# Editing a minibinder against a halobacterial UspA domain protein

The starting design is a 74-residue minibinder that lays two helices against its target, a UspA domain-containing protein from Halobacteria. Every structure and binding effect described here is computed, not measured.

Target sequence: MPRALVAIEDTDRDRDVLQRARTFAIGADIDLVVVALATPDEYEEVERTLDEIGRAEHTSYDEDAILEGLFGDVDDLAHEVLGDAVDYELRPVVADTSNQATSIVDIAQNTDCDHVFLAGVRRSPTKKAIFGDRAQQVILEFEGYVTVSMGR

Starting binder sequence: SDEDEEEIRRLKERLEELFKEFYELKAEYREAGNKDEEIKEESKKVLAEIVRTQKRVLRAKREKREREAEEANQ

This is the structural model for those sequences.
Amino acid sequence: MPRALVAIEDTDRDRDVLQRARTFAIGADIDLVVVALATPDEYEEVERTLDEIGRAEHTSYDEDAILEGLFGDVDDLAHEVLGDAVDYELRPVVADTSNQATSIVDIAQNTDCDHVFLAGVRRSPTKKAIFGDRAQQVILEFEGYVTVSMGR
Amino acid sequence: SDEDEEEIRRLKERLEELFKEFYELKAEYREAGNKDEEIKEESKKVLAEIVRTQKRVLRAKREKREREAEEANQ
């Protein structure tokens, strides 16, 4: 049975797309793969913060602590929205924004997904309709259905 | 833009407040002999909020840069 993937970066912006993916998964009686996205700069900033705190307290934080800090908000959101209604697995991804689409497509393929849900980038009203680089790359590369949320 | 800079400023001010709160809780924890689990749990919650706010600052700065680069290419 195919699954669906939902990509989450910003818990404020991406709540709506997660709720849409939930509705789809219930109706289709399928599981979700939740891909949590962050960049290496975000990882490094969390690492620096934990290192400074650790030096003051003569302790060290490992990579698990950094990842827990970095993705805790997405984990909490997924639990809140999906909870007991939809079975899901969470896949953390640390990648430059230019590489995130490739990671999304690779995970979808490796987890037997035929549908990807993600947010697009809202642009100025004076521009041509462009979904943002990440969404456009997923549309071009993924063999399956793609739902792009343009926000509200 | 002015909206981008105002958002980043607000987030940085929030971050300063959170660090102050965090270190106040760590001082209270030390005064309680490093044993008070309620203070320890509260400090973990404040640290989580620090991390969320740091991510928001970095993302706001990235979005500002991307918007300015796009406007320059019009």
């Amino acid at each position: 049975m195919p699954r669906a993937l939902v990509a989450i970066e910003d818990t404020d912006r991406d709540r709506d797309v997660l709720q849409r993916a939930r509705t789809f998964a219930i109706g289709a009686d399928i599981d979700l793969v939740v891909v949590a996205l962050a960049t290496p700069d975000e990882y490094e900033e969390v690492e620096r913060t934990l290192d400074e705190i650790g030096r003051a307290e003569h302790t060290s934080y490992d990579e698990d602590a950094i990842l827990e800090g970095l993705f805790g908000d997405v984990d909490d959101l997924a639990h809140e929205v999906l909870g007991d209604a939809v079975d899901y697995e969470l896949r953390p991804v640390v990648a430059d924004t230019s590489n995130q689409a490739t990671s999304i497509v690779d995970i979808a393929q490796n987890t037997d997904c035929d549908h990807v849900f993600l947010a697009g980038v809202r642009r100025s009203p004076t521009k041509k309709a462009i979904f943002g680089d990440r969404a456009q790359q997923v549309i071009l590369e993924f063999e399956g259905y793609v739902t792009v949320s343009m926000g509200r | 833009s002015d909206e981008d800079e105002e958002e980043i400023r607000r987030l940085k001010e929030r971050l300063e407040e959170l660090f102050k709160e965090f270190y106040e809780l760590k001082a209270e924890y030390r005064e309680a002999g490093n044993k008070d689990e309620e203070i320890k749990e509260e400090s973990k919650k404040v640290l989580a909020e620090i991390v969320r706010t740091q991510k928001r600052v970095l993302r706001a700065k990235r979005e500002k840069r991307e918007r300015e680069a796009e406007e320059a290419n019009q």

On the binder's first helix, Phe19, Phe22 and Lys26 meet the target's Thr49, Ile53 and Glu57. Its second helix supplies most contacts: Leu47 and Val51 rest on a nonpolar patch, Lys55, Arg56, Arg59 and Arg62 pair with acidic target residues, and Glu70 reaches a basic target loop.

Each candidate edits the binder and is compared with the incumbent, the best design so far.

## 1. F22Y + R59P

Is F22Y + R59P harmful or helpful?

Prediction: Very harmful, apparently. No reliable pose emerges. In the incumbent, Phe22 lies against the target's Ile53, while Arg59 forms a salt bridge with target Glu42 and hydrogen-bonds to the Glu9 backbone. Proline lacks that charge and can distort a helix, though the tyrosine may share the blame.

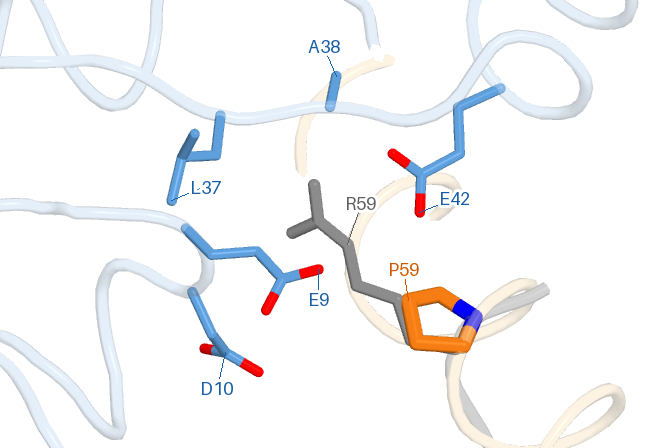
R59P overlaid on the incumbent's pose near target Glu9 and Glu42, with the old side chain gray, the new one orange and target residues blue. Only one of the repeated predictions is pictured each time, with dashes for its possible hydrogen bonds; the description keeps to bonds found in a majority of the models.

## 2. R52N + E70W

How does R52N + E70W affect complex formation?

Prediction: Complex formation is disfavoured. Asn52 sits against the target's Asp73, which Arg52 only grazed. Trp70 contacts target Arg123, Ser124 and Ile130 but gives up Glu70's salt bridges to Arg123 and Lys127, possibly a poor trade.

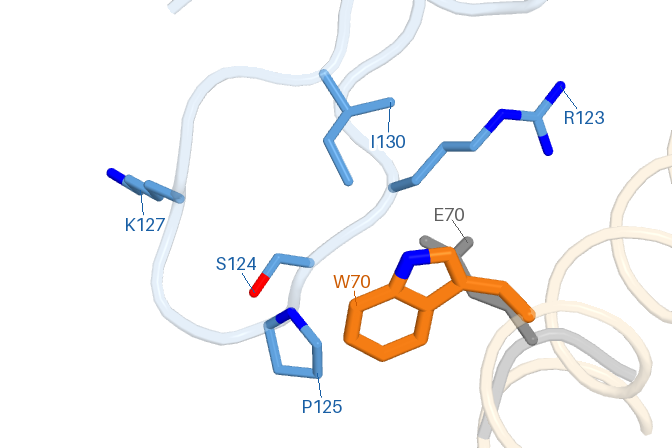
E70W beside target Arg123, Ser124, Lys127 and Ile130.

## 3. R52K

If R52K were the only difference from the incumbent, would binding remain the same?

Prediction: No, it would increase. Lys52 makes a salt bridge with the target's Asp12 that arginine did not, although binder Glu70 loses its bridge to target Lys127. Both side chains are positive, so the gain probably comes from where the charge lands. This candidate becomes the incumbent.

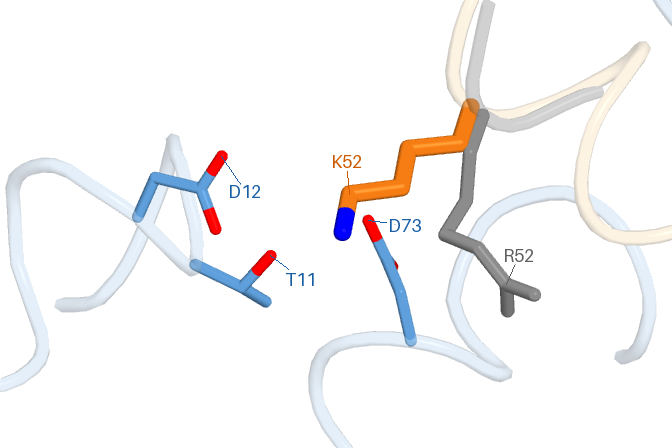
R52K near target Thr11, Asp12 and Asp73.

## 4. R59F

R59F: keep or toss, binding-wise?

Prediction: Toss; binding worsens sharply, with no dependable pose. Arg59 bridges the target's Glu9 and Glu42 and donates a hydrogen bond to the Glu9 backbone. Phenylalanine can do neither, suggesting that this acidic site needs more than bulk.

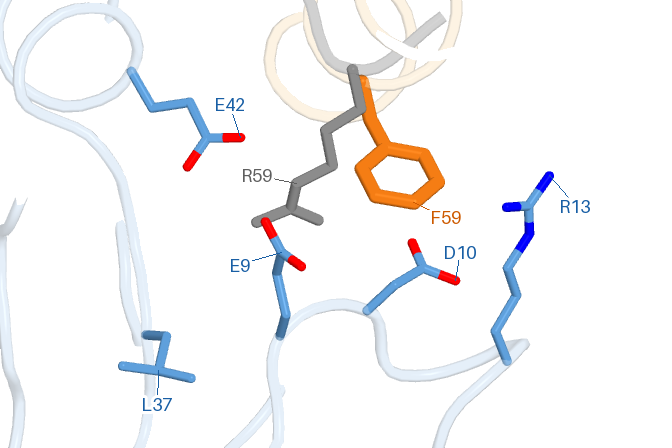
R59F near target Glu9, Leu37 and Glu42.

## 5. K52Q + E63R

Is K52Q + E63R harmful or helpful?

Prediction: Harmful, apparently. Gln52 exchanges the salt bridge to target Asp12 for a hydrogen bond to the Gly69 backbone and contact with Asp73. Arg63 pairs with target Asp10 but sits near the positive Arg13, formerly Glu63's partner. Either exchange could explain the decline.

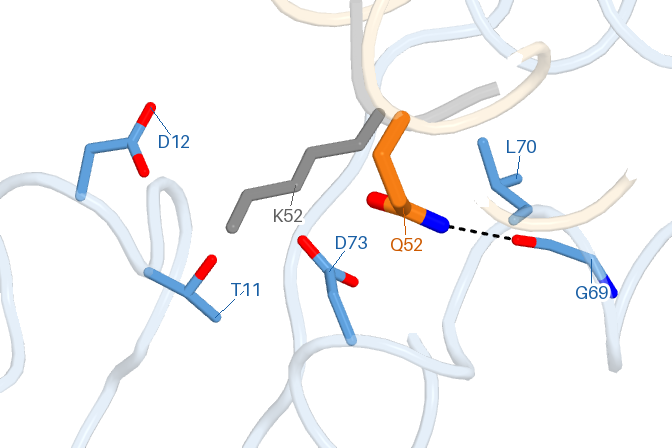
K52Q near target Asp12, Gly69 and Asp73.

## 6. E66K

How does E66K affect complex formation?

Prediction: Complex formation is strongly disfavoured. Glu66 had no stable target contact, whereas Lys66 puts a positive charge near the target's Arg123. Binder Glu63 also loses its bridge to target Arg13. Repulsion without a compensating partner is a plausible cause.

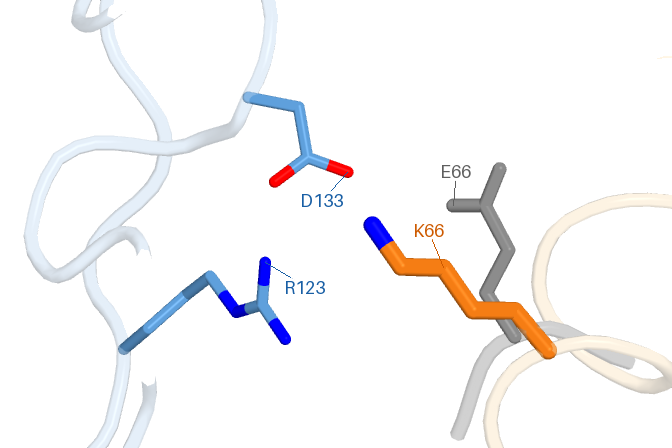
E66K near target Arg123 and Asp133.

## 7. V51F + E66K

If V51F + E66K were the only difference from the incumbent, would binding remain the same?

Prediction: No, it would increase. Val51 touched only the target's Val46, while Phe51 covers Val46, Thr49, Leu50 and Gly69. Lys66 is still near target Arg123 but now pairs with Asp133. Since E66K alone fared badly, the phenylalanine makes the difference, probably by filling the nonpolar patch. Both edits join R52K in the new incumbent.

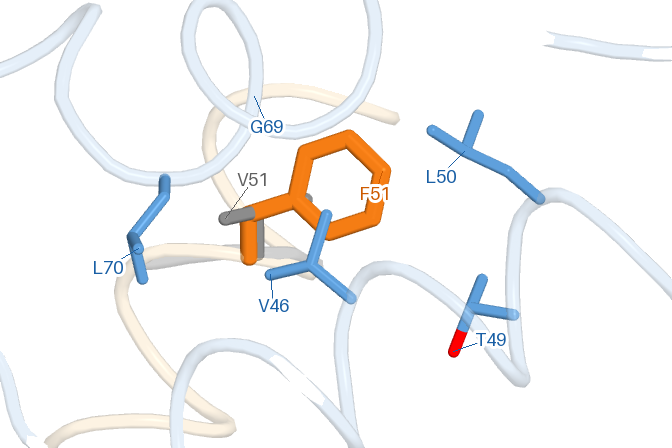
V51F among target Val46, Thr49, Leu50 and Gly69.

## 8. R62L

R62L: keep or toss, binding-wise?

Prediction: Toss; binding worsens. Arg62 bridges the target's Glu9 and Glu42 and leans on Thr97. Leucine merely brushes Thr97, so this acidic cluster seems to favour a second long, positive side chain.

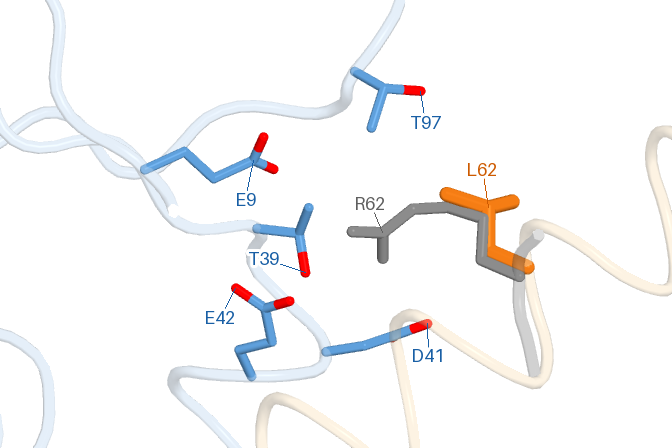
R62L near target Glu9, Glu42 and Thr97.

## 9. D36S + K44E

Is D36S + K44E harmful or helpful?

Prediction: Very harmful, apparently. The candidate has no trustworthy pose. Neither Asp36, in the binder's loop, nor Lys44, on its second helix, has a lasting target contact, so the contacts do not explain this.

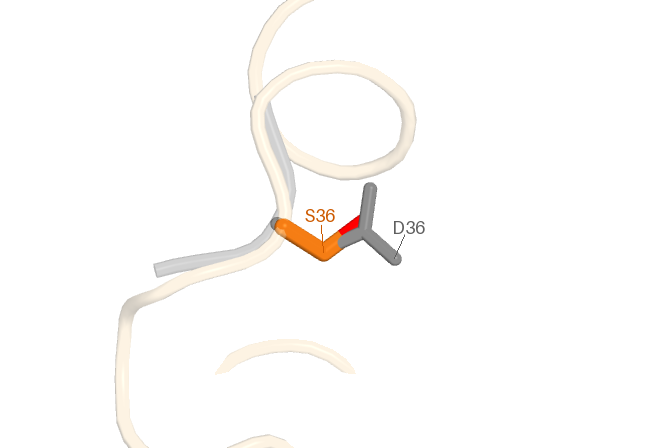
D36S overlaid on the incumbent's pose, with no target residue close enough to draw.

## 10. L47M + F51Y

How does L47M + F51Y affect complex formation?

Prediction: Complex formation is strongly disfavoured. Met47 meets the target's Ile53 as leucine did. Tyr51 keeps target Val46, Thr49 and Gly69 but loses Leu50. Its hydroxyl may suit the nonpolar patch poorly, although the two edits cannot be separated.

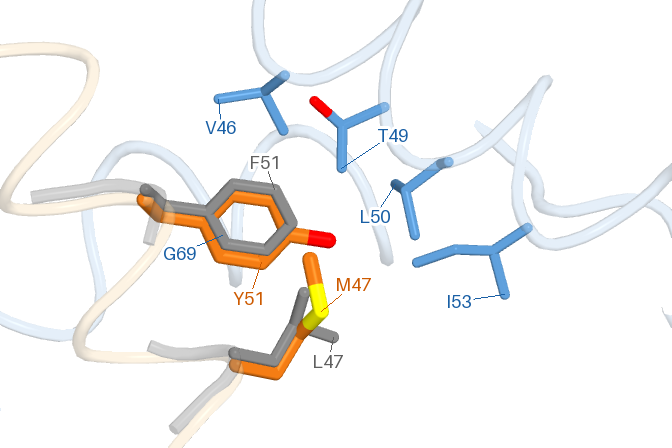
L47M + F51Y near target Val46, Thr49, Leu50, Ile53 and Gly69.

## 11. F51M

If F51M were the only difference from the incumbent, would binding remain the same?

Prediction: No, it would decrease greatly. Met51 retains only target Leu50, and the binder shifts. Its Phe19 and Phe22 find new contacts along the target helix, while Lys52 loses target Asp12 and Lys55 loses Glu42 and Leu70. A flexible chain seems unable to hold the pose as the ring does.

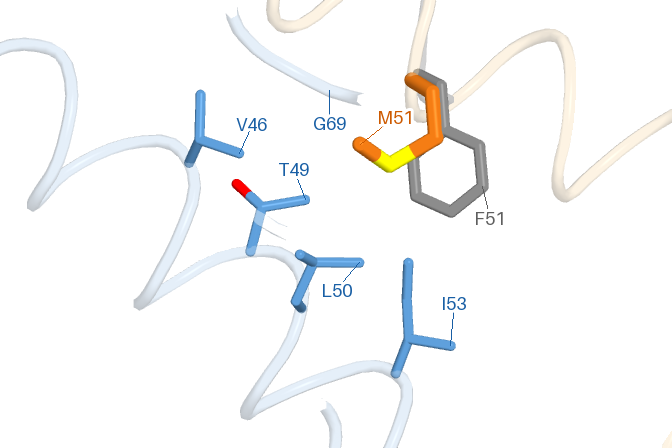
F51M near target Val46, Thr49 and Leu50, with the incumbent overlaid on the new pose.

## 12. K52E + L58N

K52E + L58N: keep or toss, binding-wise?

Prediction: Toss; binding worsens drastically, and no convincing pose is found. Lys52 paired with the target's Asp12, which glutamate would be expected to repel. Leu58 rested against target Asp41 and Glu42, where asparagine offers less nonpolar surface. Both edits may contribute.

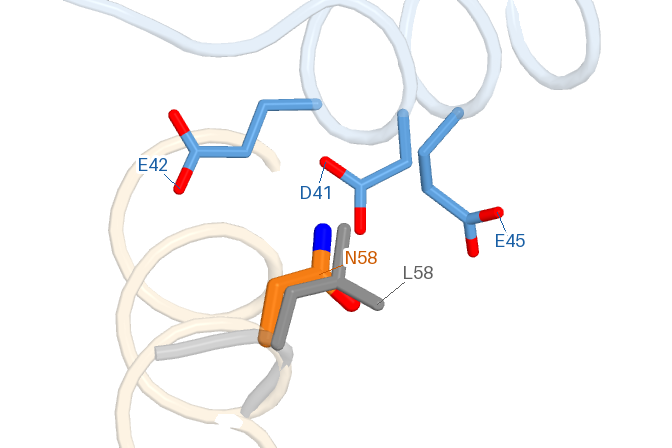
L58N overlaid on the incumbent's pose near target Asp41, Glu42 and Glu45.

## 13. L47Y

Is L47Y harmful or helpful?

Prediction: Very harmful, apparently. Tyr47 still contacts the target's Ile53, and binder Lys55 loses its packing against target Glu42. The larger ring may fit awkwardly, but these contacts hardly account for such a drop.

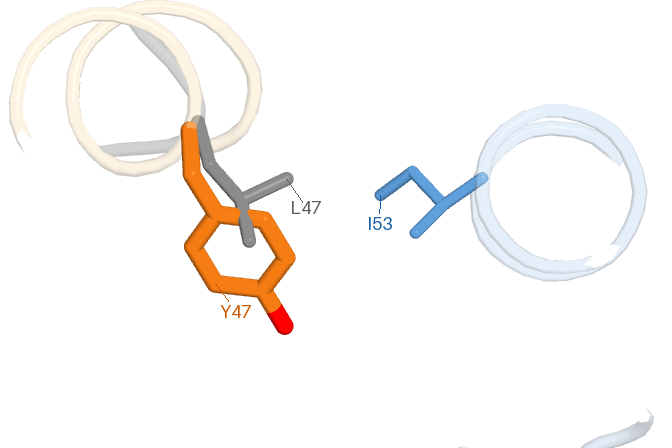
L47Y beside target Ile53, with the incumbent overlaid on the new pose.

## 14. E28Q + K66E

How does E28Q + K66E affect complex formation?

Prediction: Complex formation is about unchanged, so the incumbent stays. Position 28, on the binder's first helix, has no persistent target contact either way. Glu66 swaps lysine's bridge to target Asp133 for one to Arg123, while binder Arg56 and Glu63 gain bridges to target Asp10 and Arg13. With Phe51 present, either charge seems workable at 66.

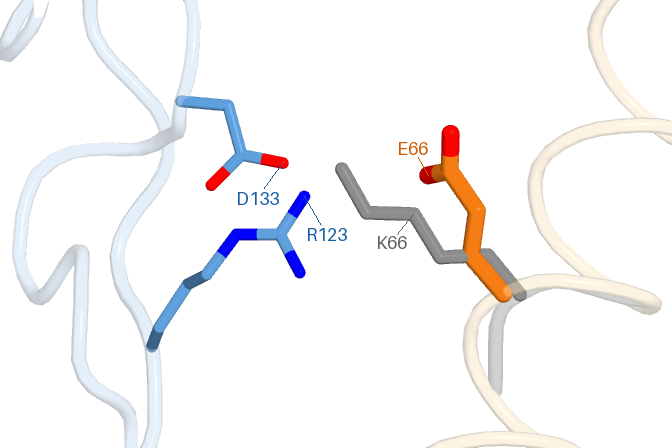
K66E near target Arg123 and Asp133.

## 15. L58V + K66R

If L58V + K66R were the only difference from the incumbent, would binding remain the same?

Prediction: No, it would decrease. Val58 keeps leucine's contacts with target Asp41 and Glu42 and adds Glu45. Arg66 remains near target Arg123 but loses the Asp133 bridge. That unbalanced charge may be the cost, or valine may suit the helix less well.

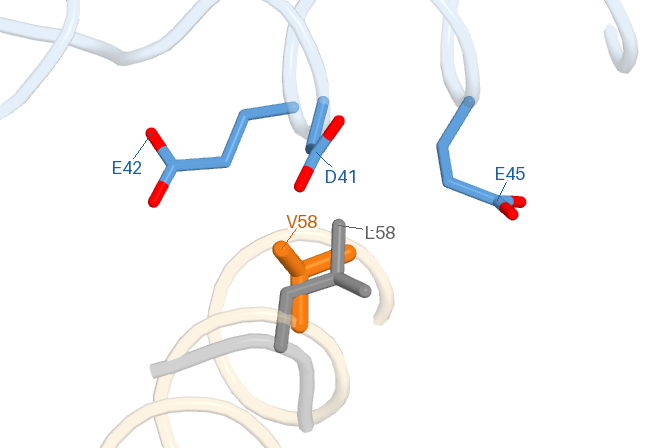
L58V near target Asp41, Glu42 and Glu45.

## 16. L47A + K55L

L47A + K55L: keep or toss, binding-wise?

Prediction: Toss; binding worsens greatly. Ala47 scarcely reaches the target's Ile53. Leu55 still touches target Leu70 but loses lysine's hydrogen bond to that backbone and its bridge to Asp73. The binder shifts, pulling Phe51 off target Val46 and Thr49, perhaps because two supports weaken together.

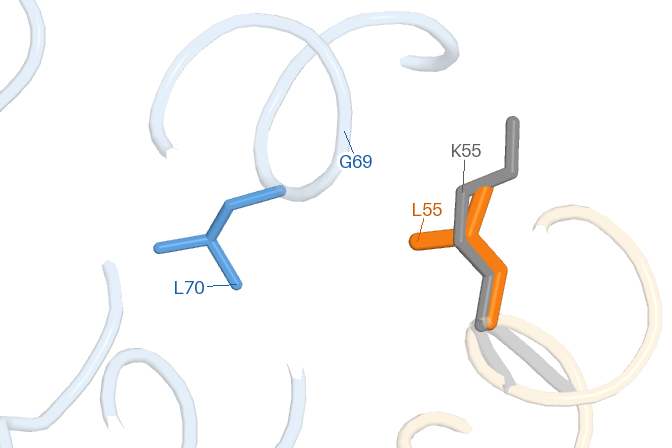
K55L near target Gly69 and Leu70, with the incumbent overlaid on the new pose.

## 17. R56H + R59M

Is R56H + R59M harmful or helpful?

Prediction: Harmful, apparently. His56 replaces a salt bridge to target Asp12 with a hydrogen bond to Asp10. Met59 touches target Asp10 but forfeits arginine's bridges to Glu9 and Glu42 and its backbone hydrogen bonds to Glu9 and Leu37. Binder Lys55 also leaves target Leu70 and Asp73 for the Glu9 backbone. Losing positive charge on this acidic surface probably outweighs the new contacts.

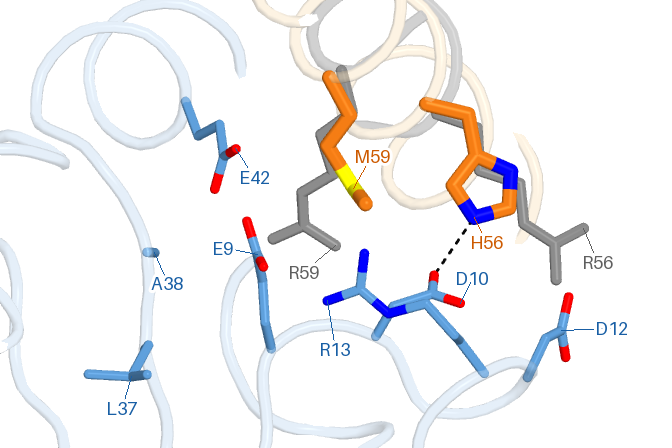
R56H + R59M near target Glu9, Asp10, Asp12, Leu37 and Glu42.

## What this target wants from a binder

The best design overall is candidate 7, carrying V51F + R52K + E66K. It has a confidently modelled interface and is predicted to bind better than the starting design.

Final binder sequence: SDEDEEEIRRLKERLEELFKEFYELKAEYREAGNKDEEIKEESKKVLAEIFKTQKRVLRAKREKRKREAEEANQ

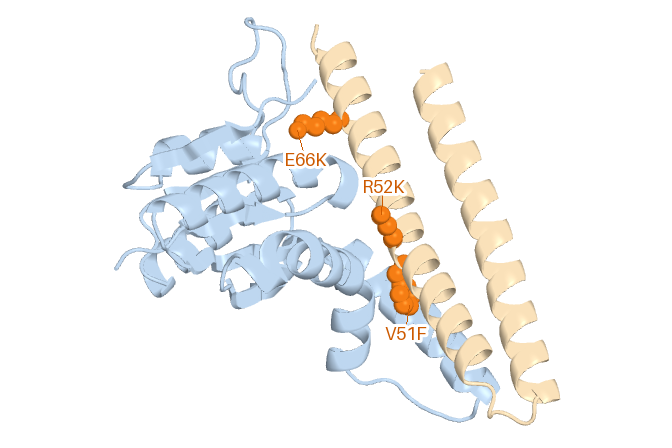
The final complex, with the target pale blue, the binder pale orange and side chains that differ from the start as orange spheres.

The predictions favour a nonpolar anchor next to a row of positive charges. Binder position 51 does best with phenylalanine, spanning the target's Val46, Thr49, Leu50 and Gly69, and position 47 with leucine against Ile53. Binder Phe19, Phe22, Lys26, Gln54 and Leu58 complete the contact along that target helix, though none is tested alone.

For the acidic surface, the predictions favour Lys52 and Arg56 facing target Asp12, Lys55 facing Asp73, and Arg59 and Arg62 facing Glu9 and Glu42. Single edits support the choices at 52, 59 and 62, while the evidence at 55 and 56 comes from paired edits. Near the target's Arg123, binder Glu70 appears worth keeping, and position 66 accepts glutamate or a lysine that reaches Asp133.

The predictions argue against nonpolar replacements for the bridging arginines, methionine at 51, tyrosine at 47, and an unpartnered positive charge beside target Arg123. Even binder positions with no target contact cannot be assumed safe to edit.